Mutating a minibinder against a Sulfuricurvum Fe-S oxidoreductase

The target is an Fe-S oxidoreductase from unclassified Sulfuricurvum, possibly a single domain of it.

Target sequence: MQTVIPATATTPKITIDKSRNFFSFEGESFPEDVKAFFDPIMSPIESHLRSLNDSQVTFEFFLTYFNSASTKVFFNLFTLLEDVSEFNLINVDWKFHAEDDTAEEFGREFQEDLSNVNFNFVAI

Starting binder: SFSLRQIERILDLFILKAVEKARKGDKNAIENLRKKVSSLLSEFFGPETVKRILKEVEEEVKERLKEQ

In silico complex, binder last:
Amino acid sequence: MQTVIPATATTPKITIDKSRNFFSFEGESFPEDVKAFFDPIMSPIESHLRSLNDSQVTFEFFLTYFNSASTKVFFNLFTLLEDVSEFNLINVDWKFHAEDDTAEEFGREFQEDLSNVNFNFVAI
Amino acid sequence: SFSLRQIERILDLFILKAVEKARKGDKNAIENLRKKVSSLLSEFFGPETVKRILKEVEEEVKERLKEQ
Repeated sequence: MQTVIPATATTPKITIDKSRNFFSFEGESFPEDVKAFFDPIMSPIESHLRSLNDSQVTFEFFLTYFNSASTKVFFNLFTLLEDVSEFNLINVDWKFHAEDDTAEEFGREFQEDLSNVNFNFVAI
Repeated sequence: SFSLRQIERILDLFILKAVEKARKGDKNAIENLRKKVSSLLSEFFGPETVKRILKEVEEEVKERLKEQ
């Protein structure tokens, strides 16, 4: 029921729990082939989210570094979250070390254009 | 505080968003990008460096907009 893709030196730990509508991304992301790593992960998530109505969904991010190619993946994910928020309650917990100004800045920049996704910023 | 590499990564997200807004027909996408880049960079660089980086950022957006 829950799928956990373990972290590697270049890719985050990813938790996928469709039964609880809970998804998390933790660690660093700079895979050599971003598309090859993320496409098999994001496509099933997109299919699941688009099948939902009147559901509550929670995404958790605790990213300490990600390269520009990964940034595009997360940007597209947030765009999808805005799309499905028309029919569902979408929560995002953006976690960052309190001293990590860069992680906080990215979270706020991702949030900027998302009018119907509930961002919670959690300094740790 | 931001390192130079961190600033570059933040600029990459600014560029990505501006390209997507322009593709959706936002006629103010480039001007809004200029304002955000200027605001970020003016805390770290002098006016000539900010002007040069703005030129590079605008060229990057225009180049990506030519791609379909």

All structures and binding effects described here are computed, not measured.

1. The first variant applies D12→L and L13→Q to the starting binder, which is the initial template, or best design so far. The pair is predicted to impair recognition of the target severely. In the template's first helix, D12 hydrogen bonds to target S68, and L13 nestles among target T71, F106, E109 and F110. The variant has no reliable bound model. A polar amide may suit that partly aromatic patch poorly, but the lost hydrogen bond could also contribute.

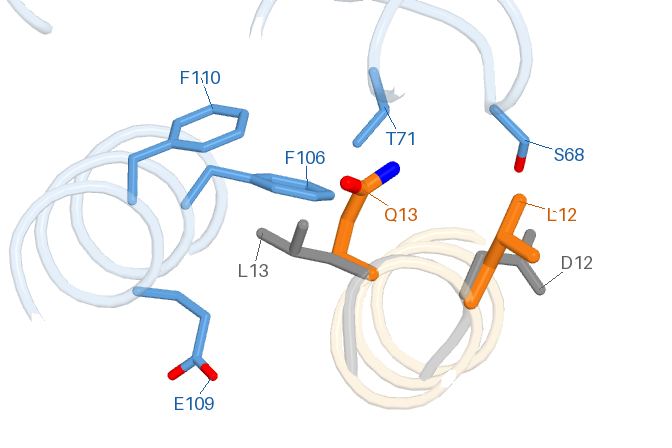
D12→L and L13→Q overlaid on the template's pose near target S68, T71, F106 and F110, with old side chains gray, new ones orange and target residues blue. In every panel, a dashed line is a polar contact in that particular model; the text goes by what most predictions agree on, which may be fewer bonds.

2. Given K17→Y and E20→S, predicted binding drops steeply. Binder K17, in the first helix, forms salt bridges with target E109, E112 and D113, hydrogen bonds to the E109 backbone and, like binder E20, lies against target F75. The variant cannot be placed with confidence. Tyrosine offers the acidic cluster no positive charge, a plausible cause, although the serine is not tested separately.

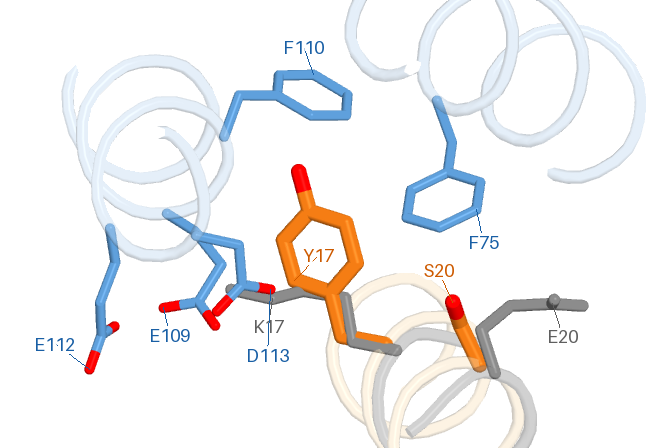
K17→Y and E20→S beside target F75, E109, E112 and D113.

3. If Q6→L is made, the template is expected to remain the better binder by far. Leucine preserves this first-helix position's contact with target T102 but cannot hydrogen bond to it. Binder L13 gains target F75, while the N-terminal loop loosens: S1 loses its backbone hydrogen bond to target D101, and F2 leaves D101 and T102. The glutamine may help seat this end of the binder.

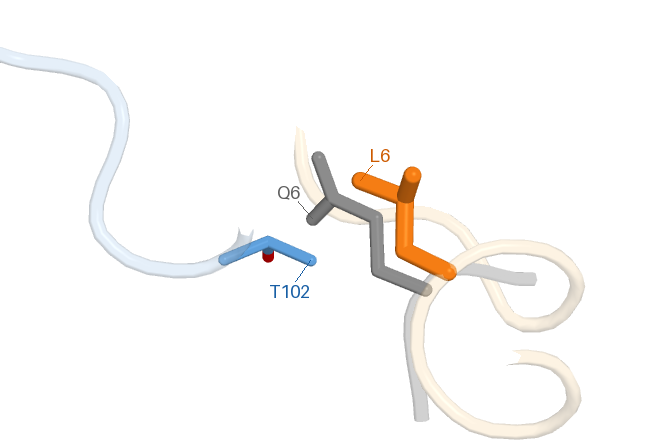
Q6→L next to target T102.

4. Modelled binding after D12→E and L13→Q is far worse than that of the template. No dependable pose emerges, even though glutamate retains the charge of the aspartate that bonds to target S68. The mutation shared with variant 1 is L13→Q, so suspicion falls on removing the leucine from target F106 and F110, though neither variant isolates it.

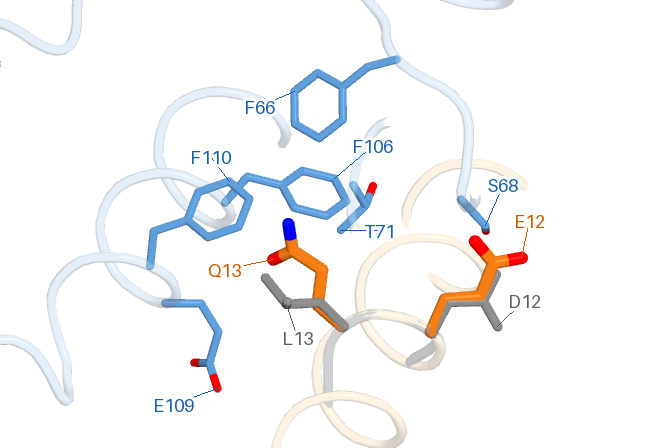
D12→E and L13→Q superimposed on the template's pose, with target S68, T71, F106 and F110.

5. The variant with L16→E and K17→W, set against the template, is a much weaker binder in the prediction. Binder L16 normally rests against target K72 and F75. Glutamate puts a charge beside that aromatic ring, while tryptophan cannot replace the salt bridges of binder K17. Either could explain why the model finds no convincing complex.

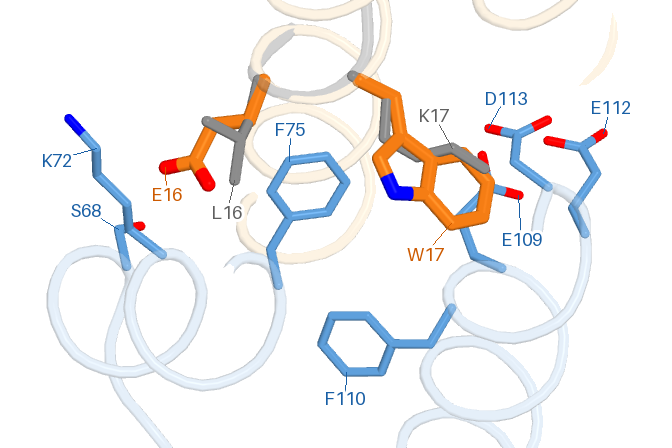
L16→E and K17→W laid onto the template's pose, facing target K72, F75, E109, E112 and D113.

6. The binder with R9→A is predicted to roughly match the template. The arginine, in the first helix, touches target Y65 and F106 and hydrogen bonds to the F66 backbone; alanine keeps only F106. Binder R5 and Q6 now reach Y65, and L13 reaches target F75, perhaps offsetting the losses, which include Q6's hydrogen bond to target T102. The template is unchanged.

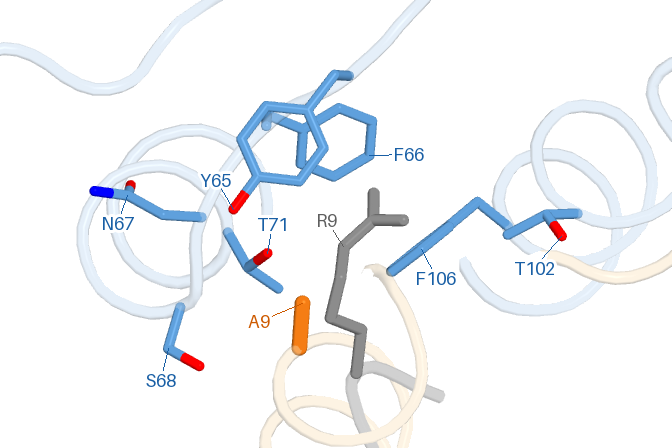
R9→A near target Y65, F66 and F106.

7. Per the model, L13→Q with K17→G probably does severe harm to recognition of the target. The variant gives up both the leucine against target F106 and F110 and the lysine at the acidic cluster, and glycine tends to destabilize helices. With no trustworthy pose, the damage cannot be apportioned.

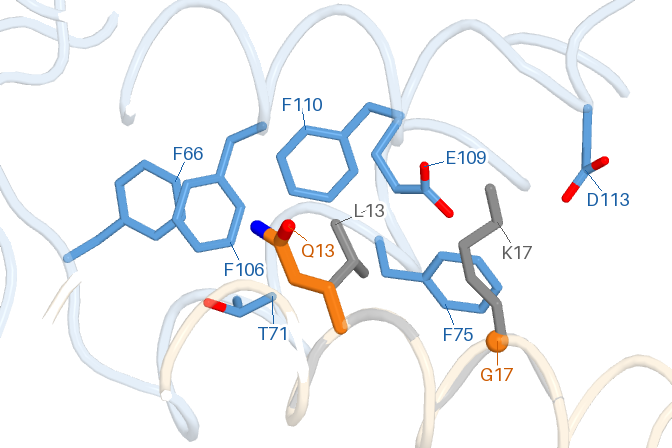
L13→Q and K17→G overlaid on the template's pose, with target F75, F106, E109, F110 and D113.

8. With F2→W and R9→A, computed binding rises. In the N-terminal loop, W2 touches target T102 and E105, without the phenylalanine's contact to D101. Binder A9 again meets F106, R5 and Q6 reach Y65, and K21 gains a salt bridge to target E112, while S1 and Q6 lose their hydrogen bonds. Since R9→A alone is neutral, the tryptophan appears responsible, at least alongside alanine, perhaps through its broader ring. This variant becomes the template.

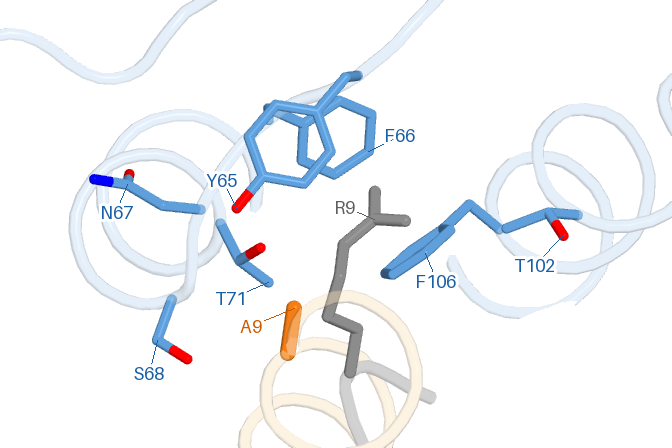
R9→A among target Y65, F66, N67 and F106.

9. If A9→M is introduced, the template should remain much the stronger binder, according to the model. Methionine reaches target Y65 and F66 as well as F106, and binder Q6 regains its hydrogen bond to T102. However, Q6 leaves Y65, binder D12 lies less closely against target S68, and K21 loses its salt bridge to E112. Bulk alone is an unlikely cause, since arginine is tolerated here in the starting binder, and the contacts do not explain so large a decline.

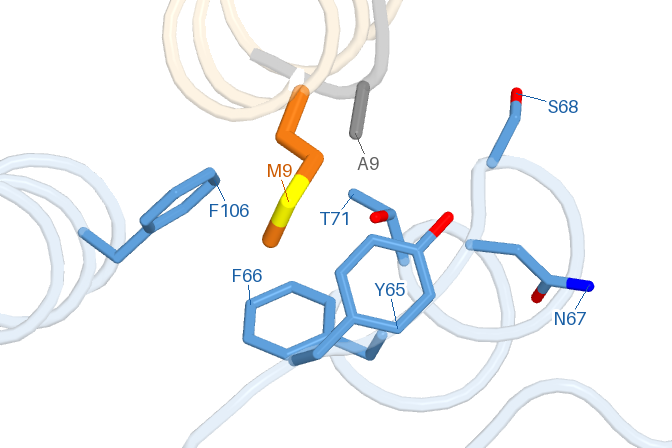
A9→M against target Y65, F66 and F106.

10. Predicted binding after I10→M is better than that of the template. The template's isoleucine, in the first helix, touches only target F106, whereas methionine spans E105, F106 and E109. Its longer, unbranched chain plausibly lies along the target helix, covering both the ring and the glutamates' aliphatic portions. The mutation is carried forward.

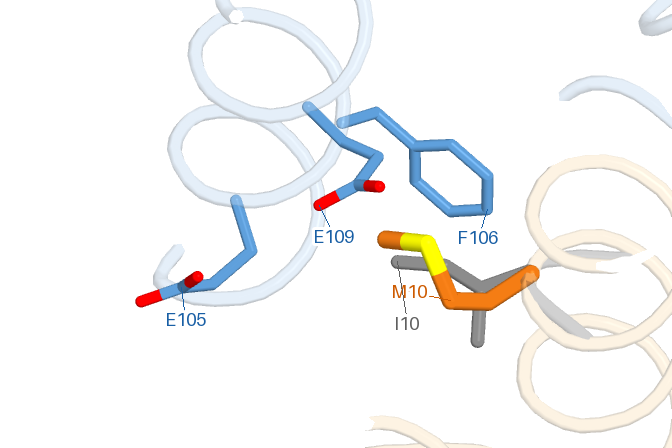
I10→M alongside target E105, F106 and E109.

11. The R5→K variant, set against the template, is computed to be an essentially equivalent binder. Arginine, early in the first helix, leans on Y65 in a target loop, whereas lysine only grazes it. That contact seems to contribute little, and the template keeps R5.

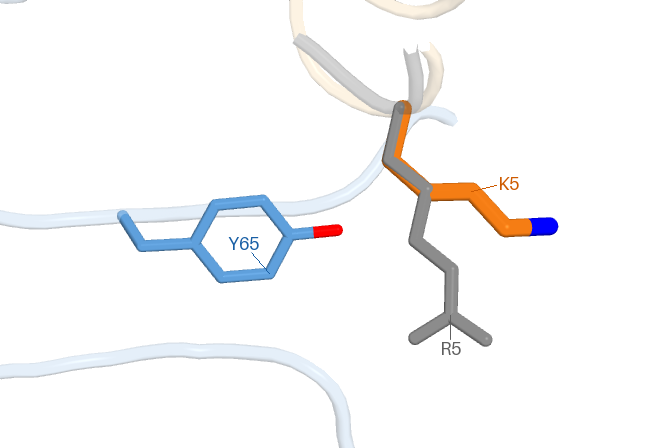
R5→K next to target Y65.

12. The binder with E8→V and K17→E is predicted to underperform the template by a wide margin, and its placement is unresolved. Binder E8 only brushes target S68, whereas glutamate at position 17 would face target E109, E112 and D113 with their own charge. Repulsion is the likelier cause, though the valine's effect is not separated.

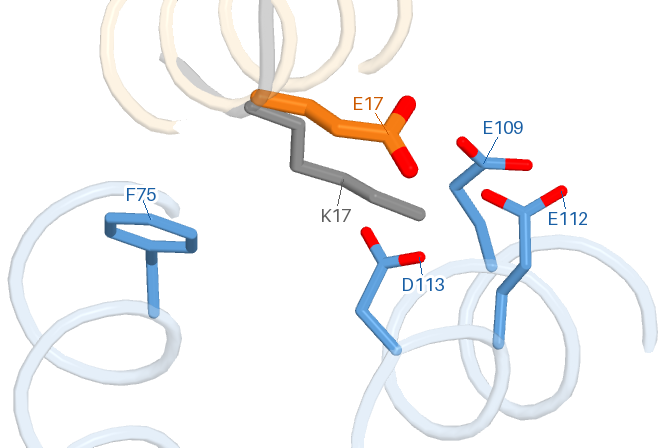
K17→E superimposed on the template's pose, with target F75, E109, E112 and D113.

13. Per the model, L16→F with E20→N probably impairs recognition of the target. Phenylalanine keeps the leucine's contact with target K72 but loses F75, and asparagine hardly reaches F75, which the longer glutamate touches. Uncovering that ring may account for the decline, with either mutation potentially responsible.

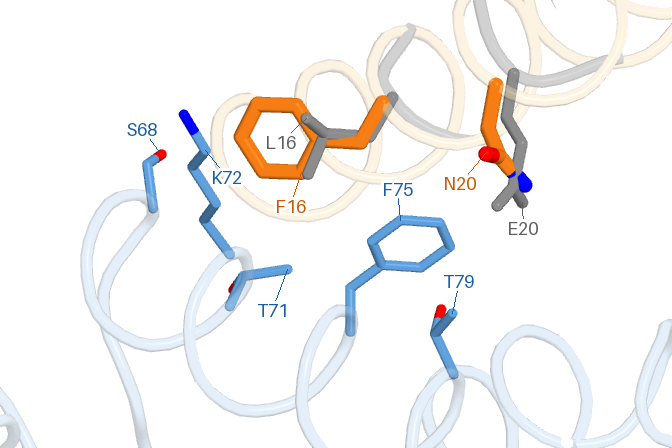
L16→F and E20→N near target K72 and F75.

14. Given D12→M and E43→R, modelled binding rises. Methionine stays against target S68 without the aspartate's hydrogen bond. Position 43, in the second helix, goes from no steady contact to a salt bridge with target E105. Binder W2 now hydrogen bonds to T102, the E8 backbone bonds to S68, and A9 meets N67, although L13 loses F106 and K21 its bridge to E112. Both mutations remove negative charge near an acidic surface, which may help, but neither can be credited alone. Both enter the template.

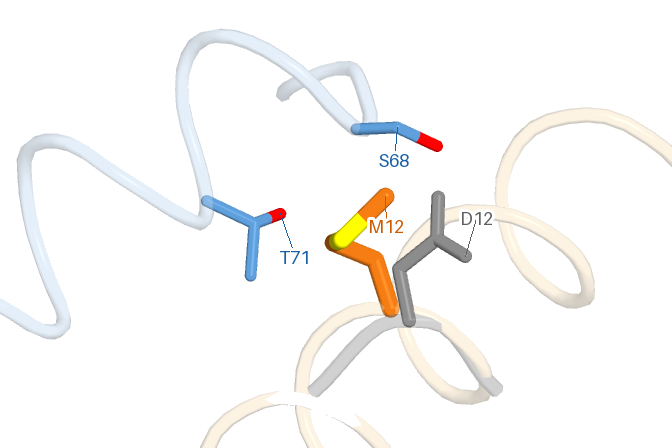
D12→M beside target S68 and T71.

15. If L13→P is made, the template is predicted to be the far better binder. The leucine now sits among target T71, F75, E109 and F110, and the variant yields no credible complex. Proline would both withdraw this hydrophobic side chain and disrupt the helix's backbone hydrogen bonding, so the result need not reflect side-chain contacts alone.

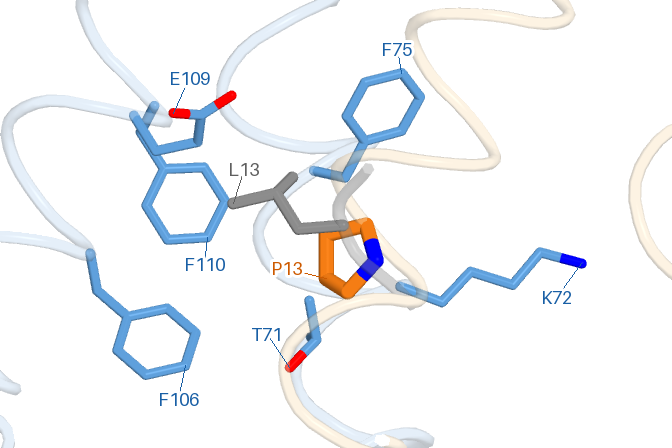
L13→P laid onto the template's pose, amid target T71, F75, E109 and F110.

16. Computed binding after L16→G is worse than that of the template. Glycine loses target K72 and scarcely meets F75. Farther along the helix, binder E8 loses its backbone bond to S68 and A9 leaves N67. As in variant 13, reduced cover of F75 accompanies the decline, and here a more flexible helix may add to it.

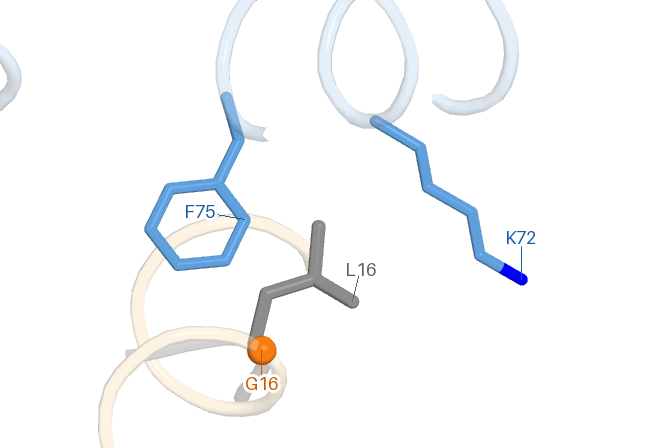
L16→G facing target K72 and F75.

17. The variant with F14→W and K17→N is predicted to be a far weaker binder than the template. Tryptophan keeps position 14 against target E109 and adds a hydrogen bond to it. Asparagine preserves the bond to the E109 backbone but forfeits the lysine's salt bridges and its contact with F75. Binder K21 gains a bridge to E112, but W2 loses its bond to T102, L13 leaves F75, and R43 parts from E105. Hydrogen bonding seems a poor substitute for charge at position 17, although the tryptophan may share responsibility.

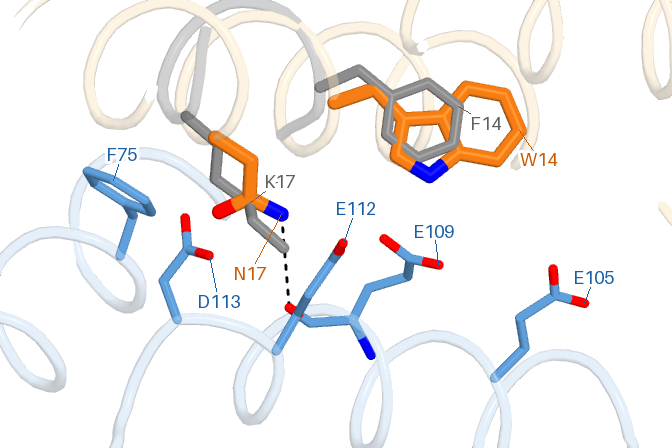
F14→W and K17→N near target F75, E109, E112 and D113.

18. The binder with R5→E and E8→G approximately matches the template in the model. Glutamate still rests on target Y65 despite the reversed charge, and position 8 bonds to target S68 through its backbone, which needs no side chain. Neither mutation is retained.

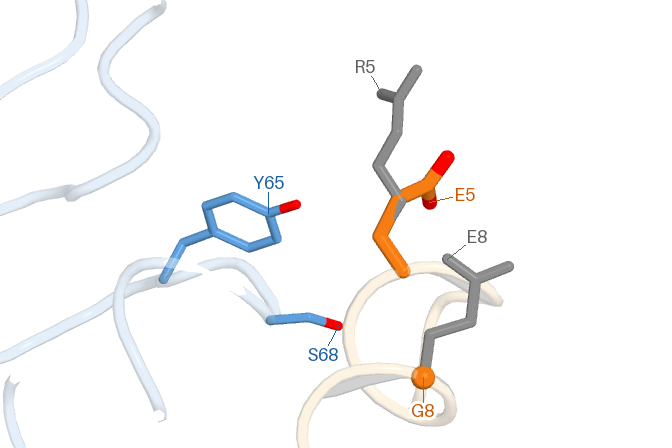
R5→E and E8→G with target Y65 and S68.

19. Per the model, R5→D with E8→A probably leaves recognition of the target intact. Aspartate maintains the contact with target Y65, and alanine the backbone bond to S68. Both positions appear permissive, and the template stands.

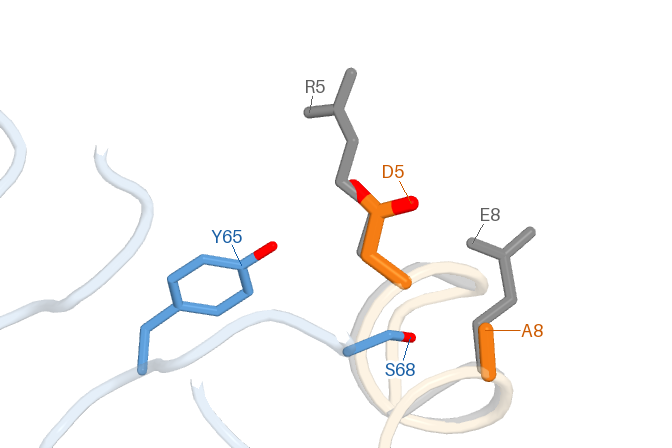
R5→D and E8→A with target Y65 and S68.

The best design overall is variant 14, which carries F2→W, R9→A, I10→M, D12→M and E43→R. Its interface is modelled with confidence, and it is predicted to bind far better than the starting binder.

Final binder: SWSLRQIEAMLMLFILKAVEKARKGDKNAIENLRKKVSSLLSRFFGPETVKRILKEVEEEVKERLKEQ

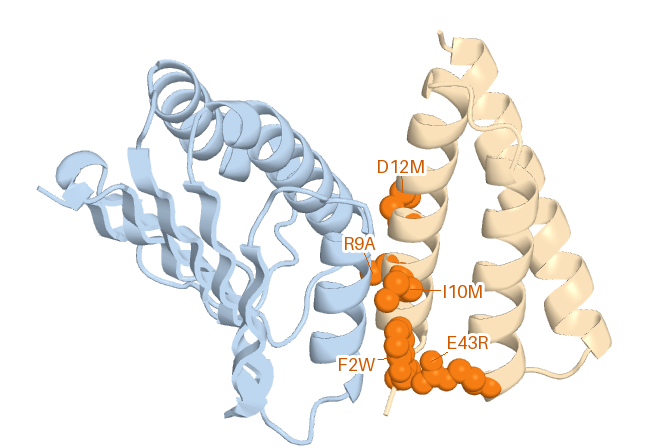
The final complex, with the target pale blue, the binder pale orange and side chains that differ from the start as orange spheres.

The predictions favor a binder helix that covers the target's aromatic residues and presents positive charge to its acidic ones. The interface appears to rest on L13 against target F75 and F110, L16 against K72 and F75, and K17 at E109, E112 and D113. Every variant replacing L13 or K17 is predicted to bind far worse, although only L13→P is tested alone. Binder K21, K36 and R43 supply further salt bridges, while R64, in the third helix, remains near the like-charged target K72.

Around this core, the model prefers tryptophan at binder position 2 against target T102, E105 and F106, glutamine over leucine at 6, and methionine at 10. Alanine suffices at 9, and methionine at 12 with arginine at 43 is favored as a pair. Positions 5 and 8 tolerate varied side chains. The predictions argue against glutamine or proline at 13, loss of positive charge at 17, mutations at 16 or 20 that uncover target F75, and methionine at 9, even though it touches more of the target than alanine does.